# Nanobody substitutions against a collagen VII fibronectin type-III domain

The starting design is a 116-residue nanobody that lies across several strands and neighboring loops of a fibronectin type-III domain from the human collagen alpha-1(VII) chain. Structures and outcomes alike come from computational prediction, and none is measured in an assay.

Target sequence: PVRTVHVTQASSSSVTITWTRVPGATGYRVSWHSAHGPEKSQLVSGEATVAELDGLEPDTEYTVHVRAHVAGVDGPPASVVVRTAPEP

Starting design: QVQLQESGGGLVQAGGSLRLSCVASGRSISDDHMVWFRQAPGKERKFVAAIDEGYPSYAESVKGRFTISRDNAKNTVHLQMNSLKPEDTAVYYCHSHDEETGNQYWGKGTQVTVSS

The predicted pose of the binder on its target:
Amino acid sequence: PVRTVHVTQASSSSVTITWTRVPGATGYRVSWHSAHGPEKSQLVSGEATVAELDGLEPDTEYTVHVRAHVAGVDGPPASVVVRTAPEP
Amino acid sequence: QVQLQESGGGLVQAGGSLRLSCVASGRSISDDHMVWFRQAPGKERKFVAAIDEGYPSYAESVKGRFTISRDNAKNTVHLQMNSLKPEDTAVYYCHSHDEETGNQYWGKGTQVTVSS
């Protein structure tokens, strides 16, 4: 499973996260949500260890989850909480 | 002390190429998660490309045109930028993440300007 997820950068409308690579992963599902918004997700290749989340609301707290897909099985999420910057 | 120094920026016409370098001193970056970001005038800083071990990742806007690579013998990460467009104009920043300590390091940036 994914061991750690880190926030590399947060702007007012986007967040960049990185995670530790899972050997043998064929893909990762990155999902995120705020307290009041719908959960969104994207799939990235098993070679990826970074994702940029766009279209976020400013000055808003998001919870981000990363799940690895290994041998036909999705693992448990690793999570991080991040707050976007205020609108400039 | 740890430092990252970007180089290779400059002025280039659309369709041209540049190769950026990010040289680290003070520690080895061979095990680090290395990332290039860029910040266009009046815009927020955005992800461009990353490499962890030998596994690259790219922003959709640069796939097929940019290539990130790592030269551990020189403690350096490169960004080869081909088929440059005016929208690639930005200051490009190198970022290093030490997975063991959690420390992050940023370079001071190098300017890339693509004229039409």

Numbering runs sequentially along each chain, without an antibody numbering scheme.

The binder's framework supplies much of the interface. Its Phe37 rests on target Thr8, Gln9 and Thr16, and its Phe47 on target Val50 and Glu52. The backbones of binder Arg45 and Phe47 hydrogen-bond to target Gln9 and Glu52, respectively. Binder Glu44 hydrogen-bonds to the target loop of Ser11, Ser12 and Ser13, while binder Lys46 forms salt bridges with target Glu52 and Asp54.

Among the binder's variable loops, CDR1 meets target Thr18 and Thr49, CDR2 meets target Arg21, Thr49 and Val50, and CDR3 follows the target strand from His6 to Thr8. Each variant is made from the best design so far, the incumbent, and compared with it.

## Gln104 to Thr

Consider Gln104 to Thr in the binder's CDR3, where glutamine hydrogen-bonds to the backbone of target Val7. Relative to the incumbent, predicted affinity is about the same, and the substitution is not kept.

Threonine loses that bond and only grazes target His6, while binder Phe47 gains contact with target Thr16. The bond to Val7 may be worth little, or the new packing may offset its loss.

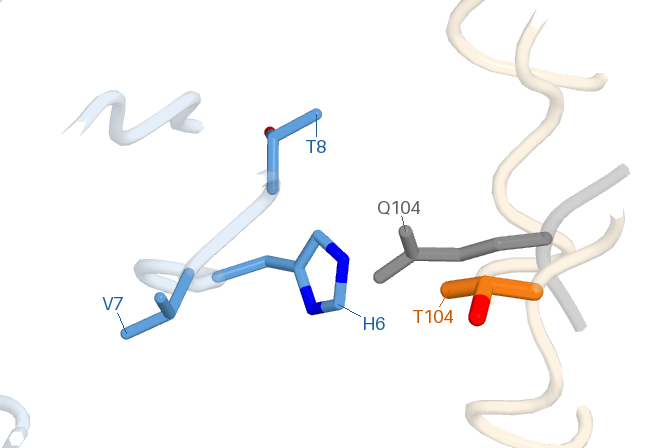
Gln104 to Thr near target His6, Val7 and Thr8, with the old side chain in gray, the new one in orange and target residues in blue. In every panel, a dashed line is a polar contact in that particular model; the discussion ignores those that don't recur across predictions.

## Gln104 to Tyr

What is modeled here is Gln104 to Tyr, which puts an aromatic ring in place of the amide bonded to the backbone of target Val7. It appears to impair binding, so Gln104 stays.

This variant cannot be placed reliably on the target, leaving no contacts to interpret. Since the smaller threonine is tolerated, tyrosine may be too bulky to sit beside this strand.

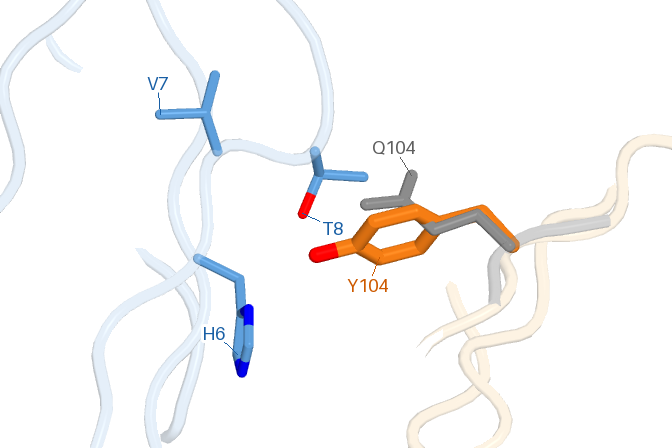
Gln104 to Tyr beside target His6, Val7 and Thr8.

## His95 to Phe

Binder His95, in CDR3, rests against target Thr8. With His95 to Phe, the predicted interaction suffers, and the incumbent stands.

The bound arrangement becomes uncertain, so any explanation is tentative. Phenylalanine keeps a flat ring but is larger and lacks histidine's nitrogens, which may make it a poorer neighbor for a threonine hydroxyl.

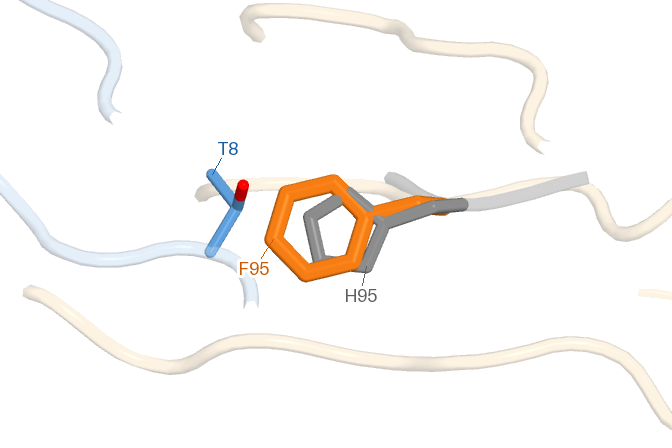
His95 to Phe next to target Thr8.

## Pro56 to Gly

Consider Pro56 to Gly in the binder's CDR2, where proline only brushes target Glu47. Predicted affinity is essentially unchanged, and proline is retained.

Glycine makes the same marginal contact, and binder His33 gains a hydrogen bond to the backbone of target Trp19. Exchanging the most constrained residue for the most flexible has little net effect, suggesting that the fit does not depend on proline's rigidity.

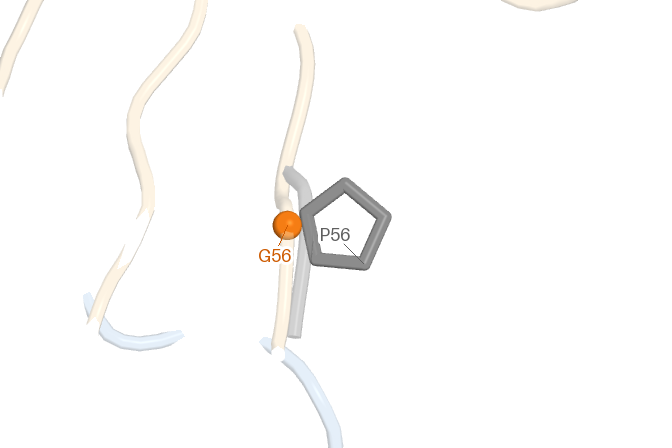
Pro56 to Gly, with no target residue near enough to be drawn.

## His33 to Ser

Binder His33, in CDR1, lies against target Thr18 and Thr49 and hydrogen-bonds to the latter. The substitution modeled is His33 to Ser, and it appears to impair binding severely. His33 stays.

No dependable placement emerges for the variant. Serine can form hydrogen bonds, but it is probably too short to span these threonines, where histidine offers a packing surface and a polar partner together.

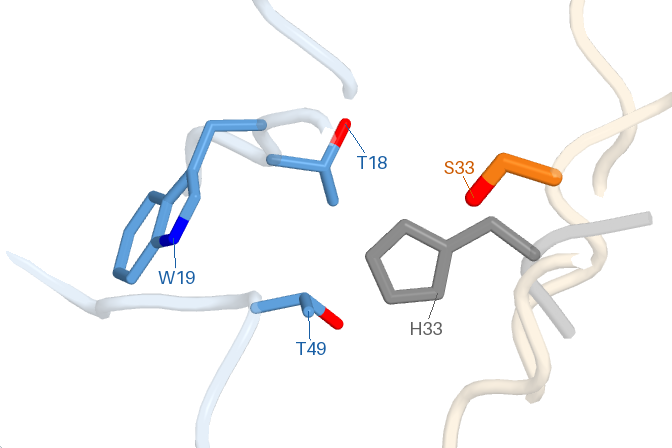
His33 to Ser among target Thr18, Trp19 and Thr49.

## His97 to Asn

Binder His97, in CDR3, sits against target His6. The predicted interaction between the target and the His97 to Asn variant is largely unaffected, and the incumbent remains.

Asparagine keeps the His6 contact and adds a hydrogen bond to target Thr18. A new bond need not bring a gain: polar groups give up water to pair with each other, and that cost may cancel the benefit here.

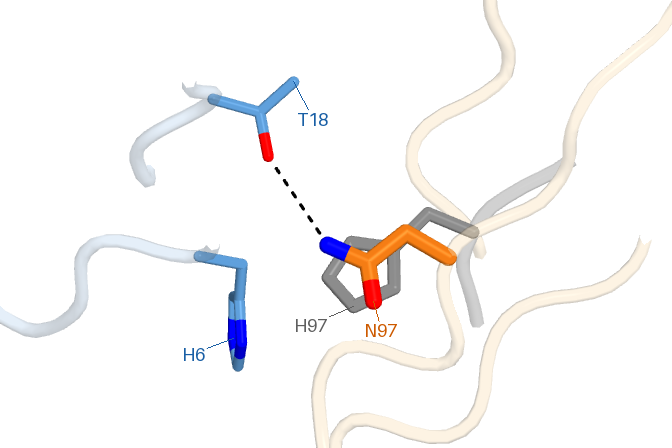
His97 to Asn with target His6 and Thr18.

## Asp52 to Ser

Consider Asp52 to Ser, which removes a negative charge from the binder's CDR2 where it contacts target Thr49. Expected affinity stays about level with the incumbent's, so the substitution is set aside.

Serine scarcely reaches Thr49, and binder His33 loses its packing against target Thr18. Neither these contacts nor the aspartate's charge seems decisive in this setting.

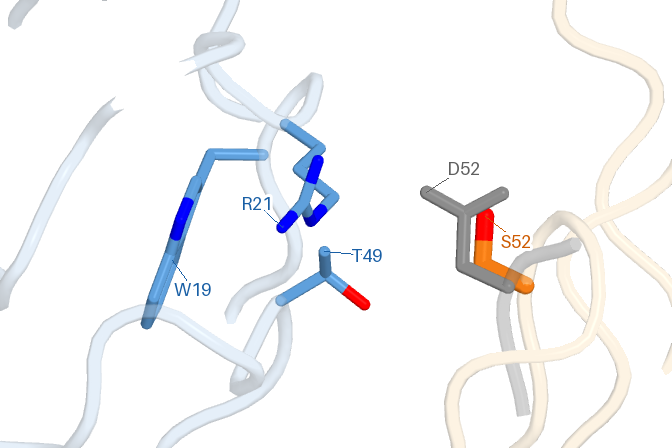
Asp52 to Ser near target Trp19, Arg21 and Thr49.

## Ser57 to Gln

Binder Ser57, in CDR2, hydrogen-bonds to the backbone of target Thr49. What is modeled in this case is Ser57 to Gln, and it appears to enhance binding. The variant becomes the incumbent.

Glutamine preserves that bond, adds one to the backbone of target Val50, and lies against target Ala48 and Val50. Its length probably lets it cover this surface while its amide, both a donor and an acceptor, pairs with exposed backbone.

Contacts also shift farther away. Binder Glu44 trades its hydrogen bonding with target Ser12 for Ser14, and binder Lys46 loses packing against target Glu52 while keeping the salt bridge.

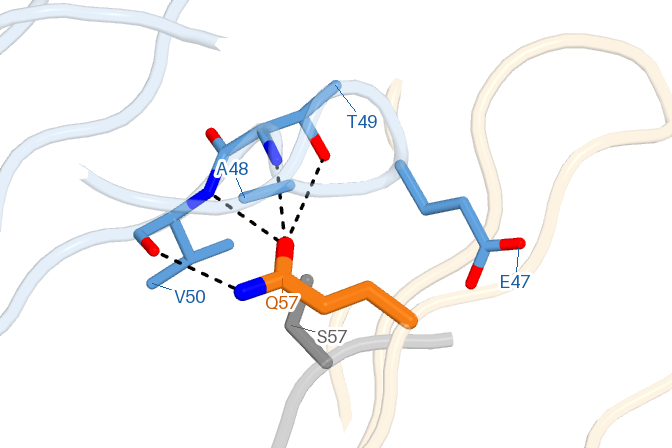
Ser57 to Gln along target Glu47, Ala48, Thr49 and Val50.

## Tyr55 to Ile

Binder Tyr55, also in CDR2, leans on target Arg21. With Tyr55 to Ile, the predicted interaction benefits, and Ile55 joins Gln57 in the incumbent.

Isoleucine keeps the Arg21 contact and also meets target Glu47. Although both target residues are charged, their side chains have hydrocarbon stems, and a compact branched residue may fit against those better than a broad ring does.

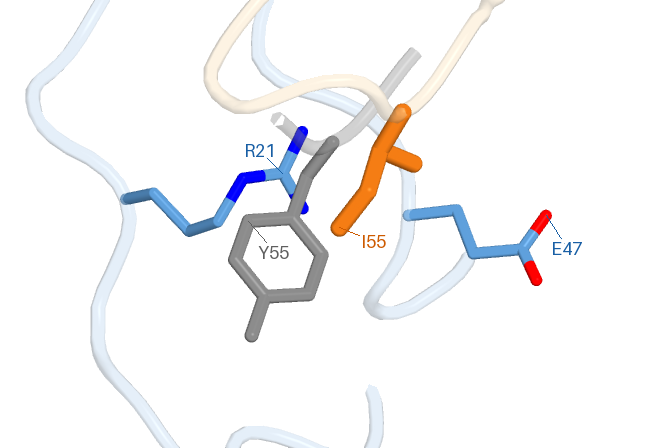
Tyr55 to Ile beside target Arg21 and Glu47.

## Asp52 to Asn

Consider Asp52 to Asn, at a binder position that now makes only glancing contact with target Arg21 and Thr49. Predicted affinity is neither appreciably raised nor lowered, and Asp52 stays.

Asparagine touches the same residues just as lightly. It removes the charge while nearly preserving the shape, so it suggests, as serine does, that the charge contributes little despite the nearby arginine.

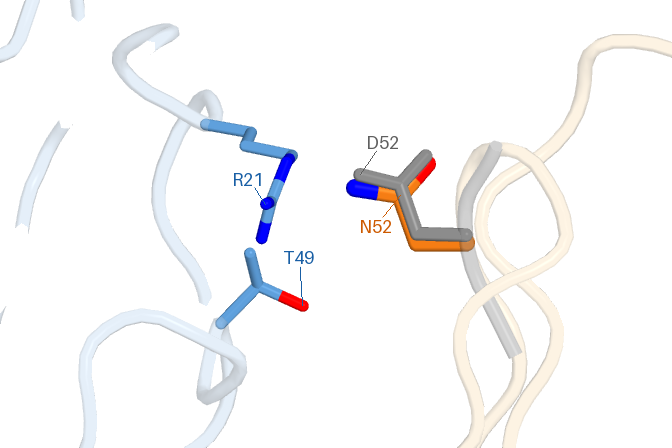
Asp52 to Asn near target Arg21 and Thr49.

## Glu99 to Arg

Binder Glu99, in CDR3, just reaches target Thr20. The modeled substitution, Glu99 to Arg, reverses its charge and appears to leave binding about the same. It is not carried forward.

Arginine likewise only skims Thr20. The position probably lies at the rim of the interface, where either charge can remain mostly in water.

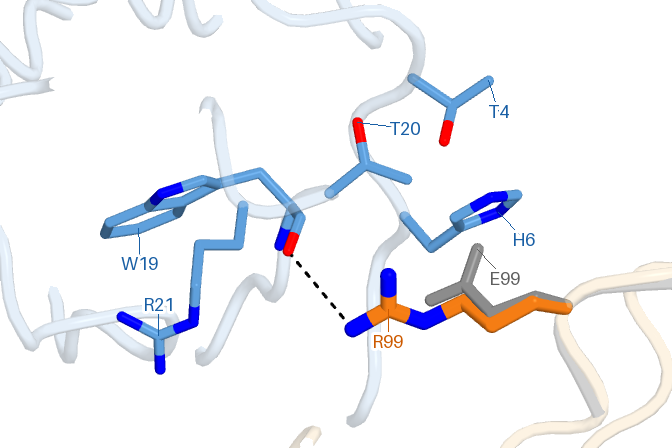
Glu99 to Arg with target Thr4, His6, Trp19, Thr20 and Arg21.

## Gln57 to Ile

Binder Gln57 covers target Ala48 and Val50 and hydrogen-bonds to the target backbone at Thr49 and Val50. The predicted interaction between the target and the Gln57 to Ile variant suffers greatly, so glutamine is kept.

The complex is too uncertain for its contacts to be read. Unlike serine and glutamine, isoleucine has no side-chain group that can bond to the target backbone, and its branching close to the binder's main chain may also crowd the site.

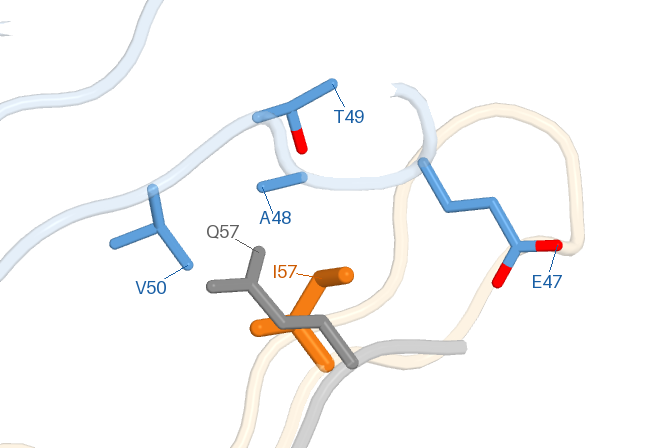
Gln57 to Ile beside target Glu47, Ala48, Thr49 and Val50.

## His95 to Gln

Consider His95 to Gln, which replaces the binder ring resting on target Thr8 with a flexible polar side chain. Relative to the incumbent, predicted affinity is lowered, and His95 stays.

Glutamine hardly contacts Thr8, and binder Arg45 loses its packing against target Gln9. Taken with the phenylalanine result, this suggests that neither polarity nor a ring is enough alone, and that histidine suits the site by combining them in a compact shape.

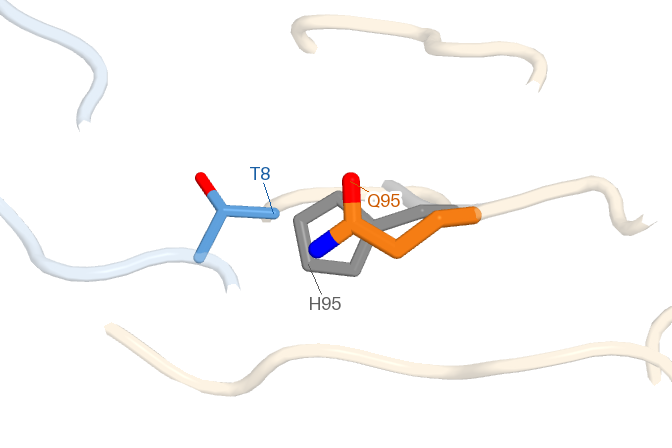
His95 to Gln next to target Thr8.

## His97 to Leu

What is modeled here is His97 to Leu, a nonpolar replacement for the binder histidine that contacts target His6. It appears to enhance binding, and Leu97 enters the incumbent alongside Ile55 and Gln57.

Leucine nestles against both His6 and Thr18 of the target. Asparagine also reaches Thr18, through a hydrogen bond, without a predicted gain in the earlier background. The patch therefore seems to reward nonpolar coverage, plausibly of the histidine ring and the threonine methyl group.

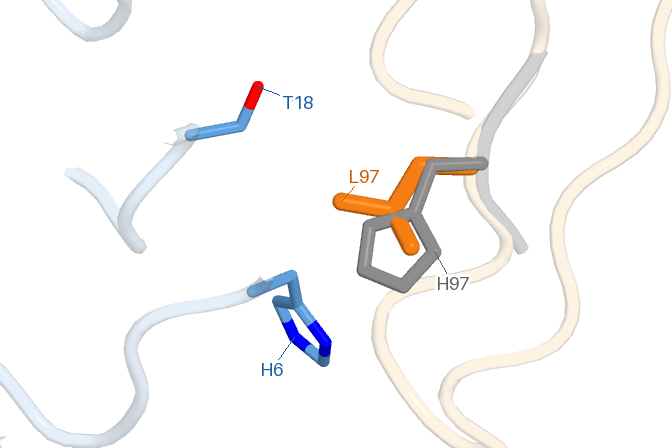
His97 to Leu with target His6 and Thr18.

## Gly102 to Ala

Binder Gly102, in CDR3, is in faint contact with target His6. With Gly102 to Ala, the computed interaction is essentially unaffected, and glycine is retained.

Alanine's contact with His6 is similarly faint. There seems to be room for the added methyl group, but little for it to cover.

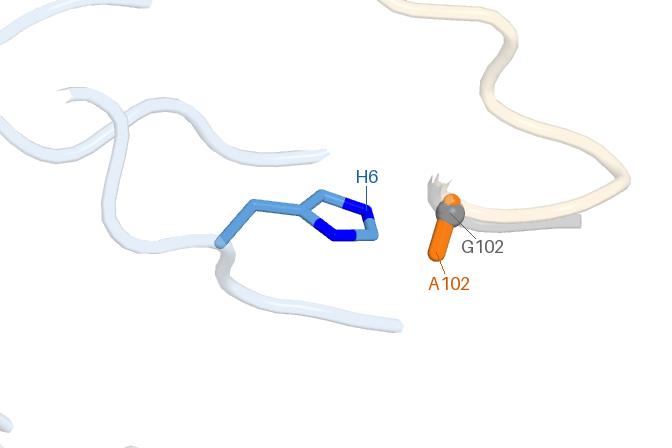
Gly102 to Ala near target His6.

## Gln57 to Met

Consider Gln57 to Met, which swaps in a side chain of similar length where the binder's glutamine lies on target Ala48 and Val50 and bonds to the target backbone at Thr49 and Val50. Predicted affinity is lowered, and Gln57 stays.

Methionine covers target Ala48, Thr49 and Val50 but loses the backbone bonds. Elsewhere, binder His33 exchanges packing against target Thr49 for a bond to its backbone, binder Phe37 loses contact with target Thr8, and binder Glu44 switches from target Ser14 back to Ser12.

These shifts complicate the reading, but the series at position 57 suggests that reach and hydrogen bonding matter together. Serine offers bonding, methionine offers reach, isoleucine is shorter than methionine and nonpolar, and glutamine supplies both features.

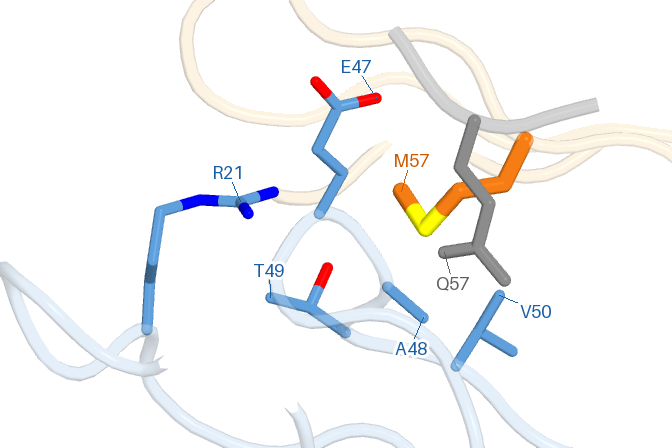
Gln57 to Met among target Arg21, Glu47, Ala48, Thr49 and Val50.

## The resulting design

The best design overall carries Ser57 to Gln, Tyr55 to Ile and His97 to Leu. It is predicted to bind far better than the starting design, and its interface is modeled with confidence.

Final sequence: QVQLQESGGGLVQAGGSLRLSCVASGRSISDDHMVWFRQAPGKERKFVAAIDEGIPQYAESVKGRFTISRDNAKNTVHLQMNSLKPEDTAVYYCHSLDEETGNQYWGKGTQVTVSS

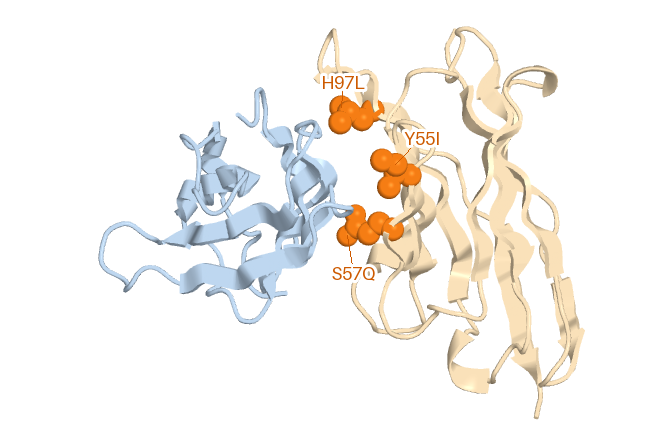
The whole final complex, with the target in pale blue, the binder in pale orange and the side chains that differ from the start as orange spheres.

## What this target wants from a binder

The predicted complex rests on a framework surface of binder Phe37, Glu44, Arg45, Lys46 and Phe47, with binder Trp106 also meeting target Thr8. This sets aromatic rings on the target's strands, an acid at its serine loop and a lysine by its acidic residues. No variant changes these positions, so their importance is inferred from contacts alone.

In the binder's loops, the predictions favor a long polar side chain at 57, with glutamine bonding to the target backbone at Thr49 and Val50. They favor aliphatic residues at 55 and 97: isoleucine against target Arg21 and Glu47, and leucine against target His6 and Thr18. They also favor keeping the compact polar rings of binder His33, over target Thr18 and Thr49, and binder His95, over target Thr8.

The substitutions tried at binder positions 52, 56, 99 and 102 make little predicted difference. In the final complex, however, binder Asp52 forms a salt bridge with target Arg21 and binder Glu99 rests on target Thr20, and neither is varied in that background.

The predictions weigh most heavily against shrinking binder His33 to serine or placing isoleucine at 57. They also disfavor methionine at 57, phenylalanine or glutamine at 95, and bulky tyrosine at 104. Nonpolar side chains seem most useful where they extend packing over target side chains, and are best avoided where they would remove the hydrogen bonds to the target backbone at Thr49 and Val50.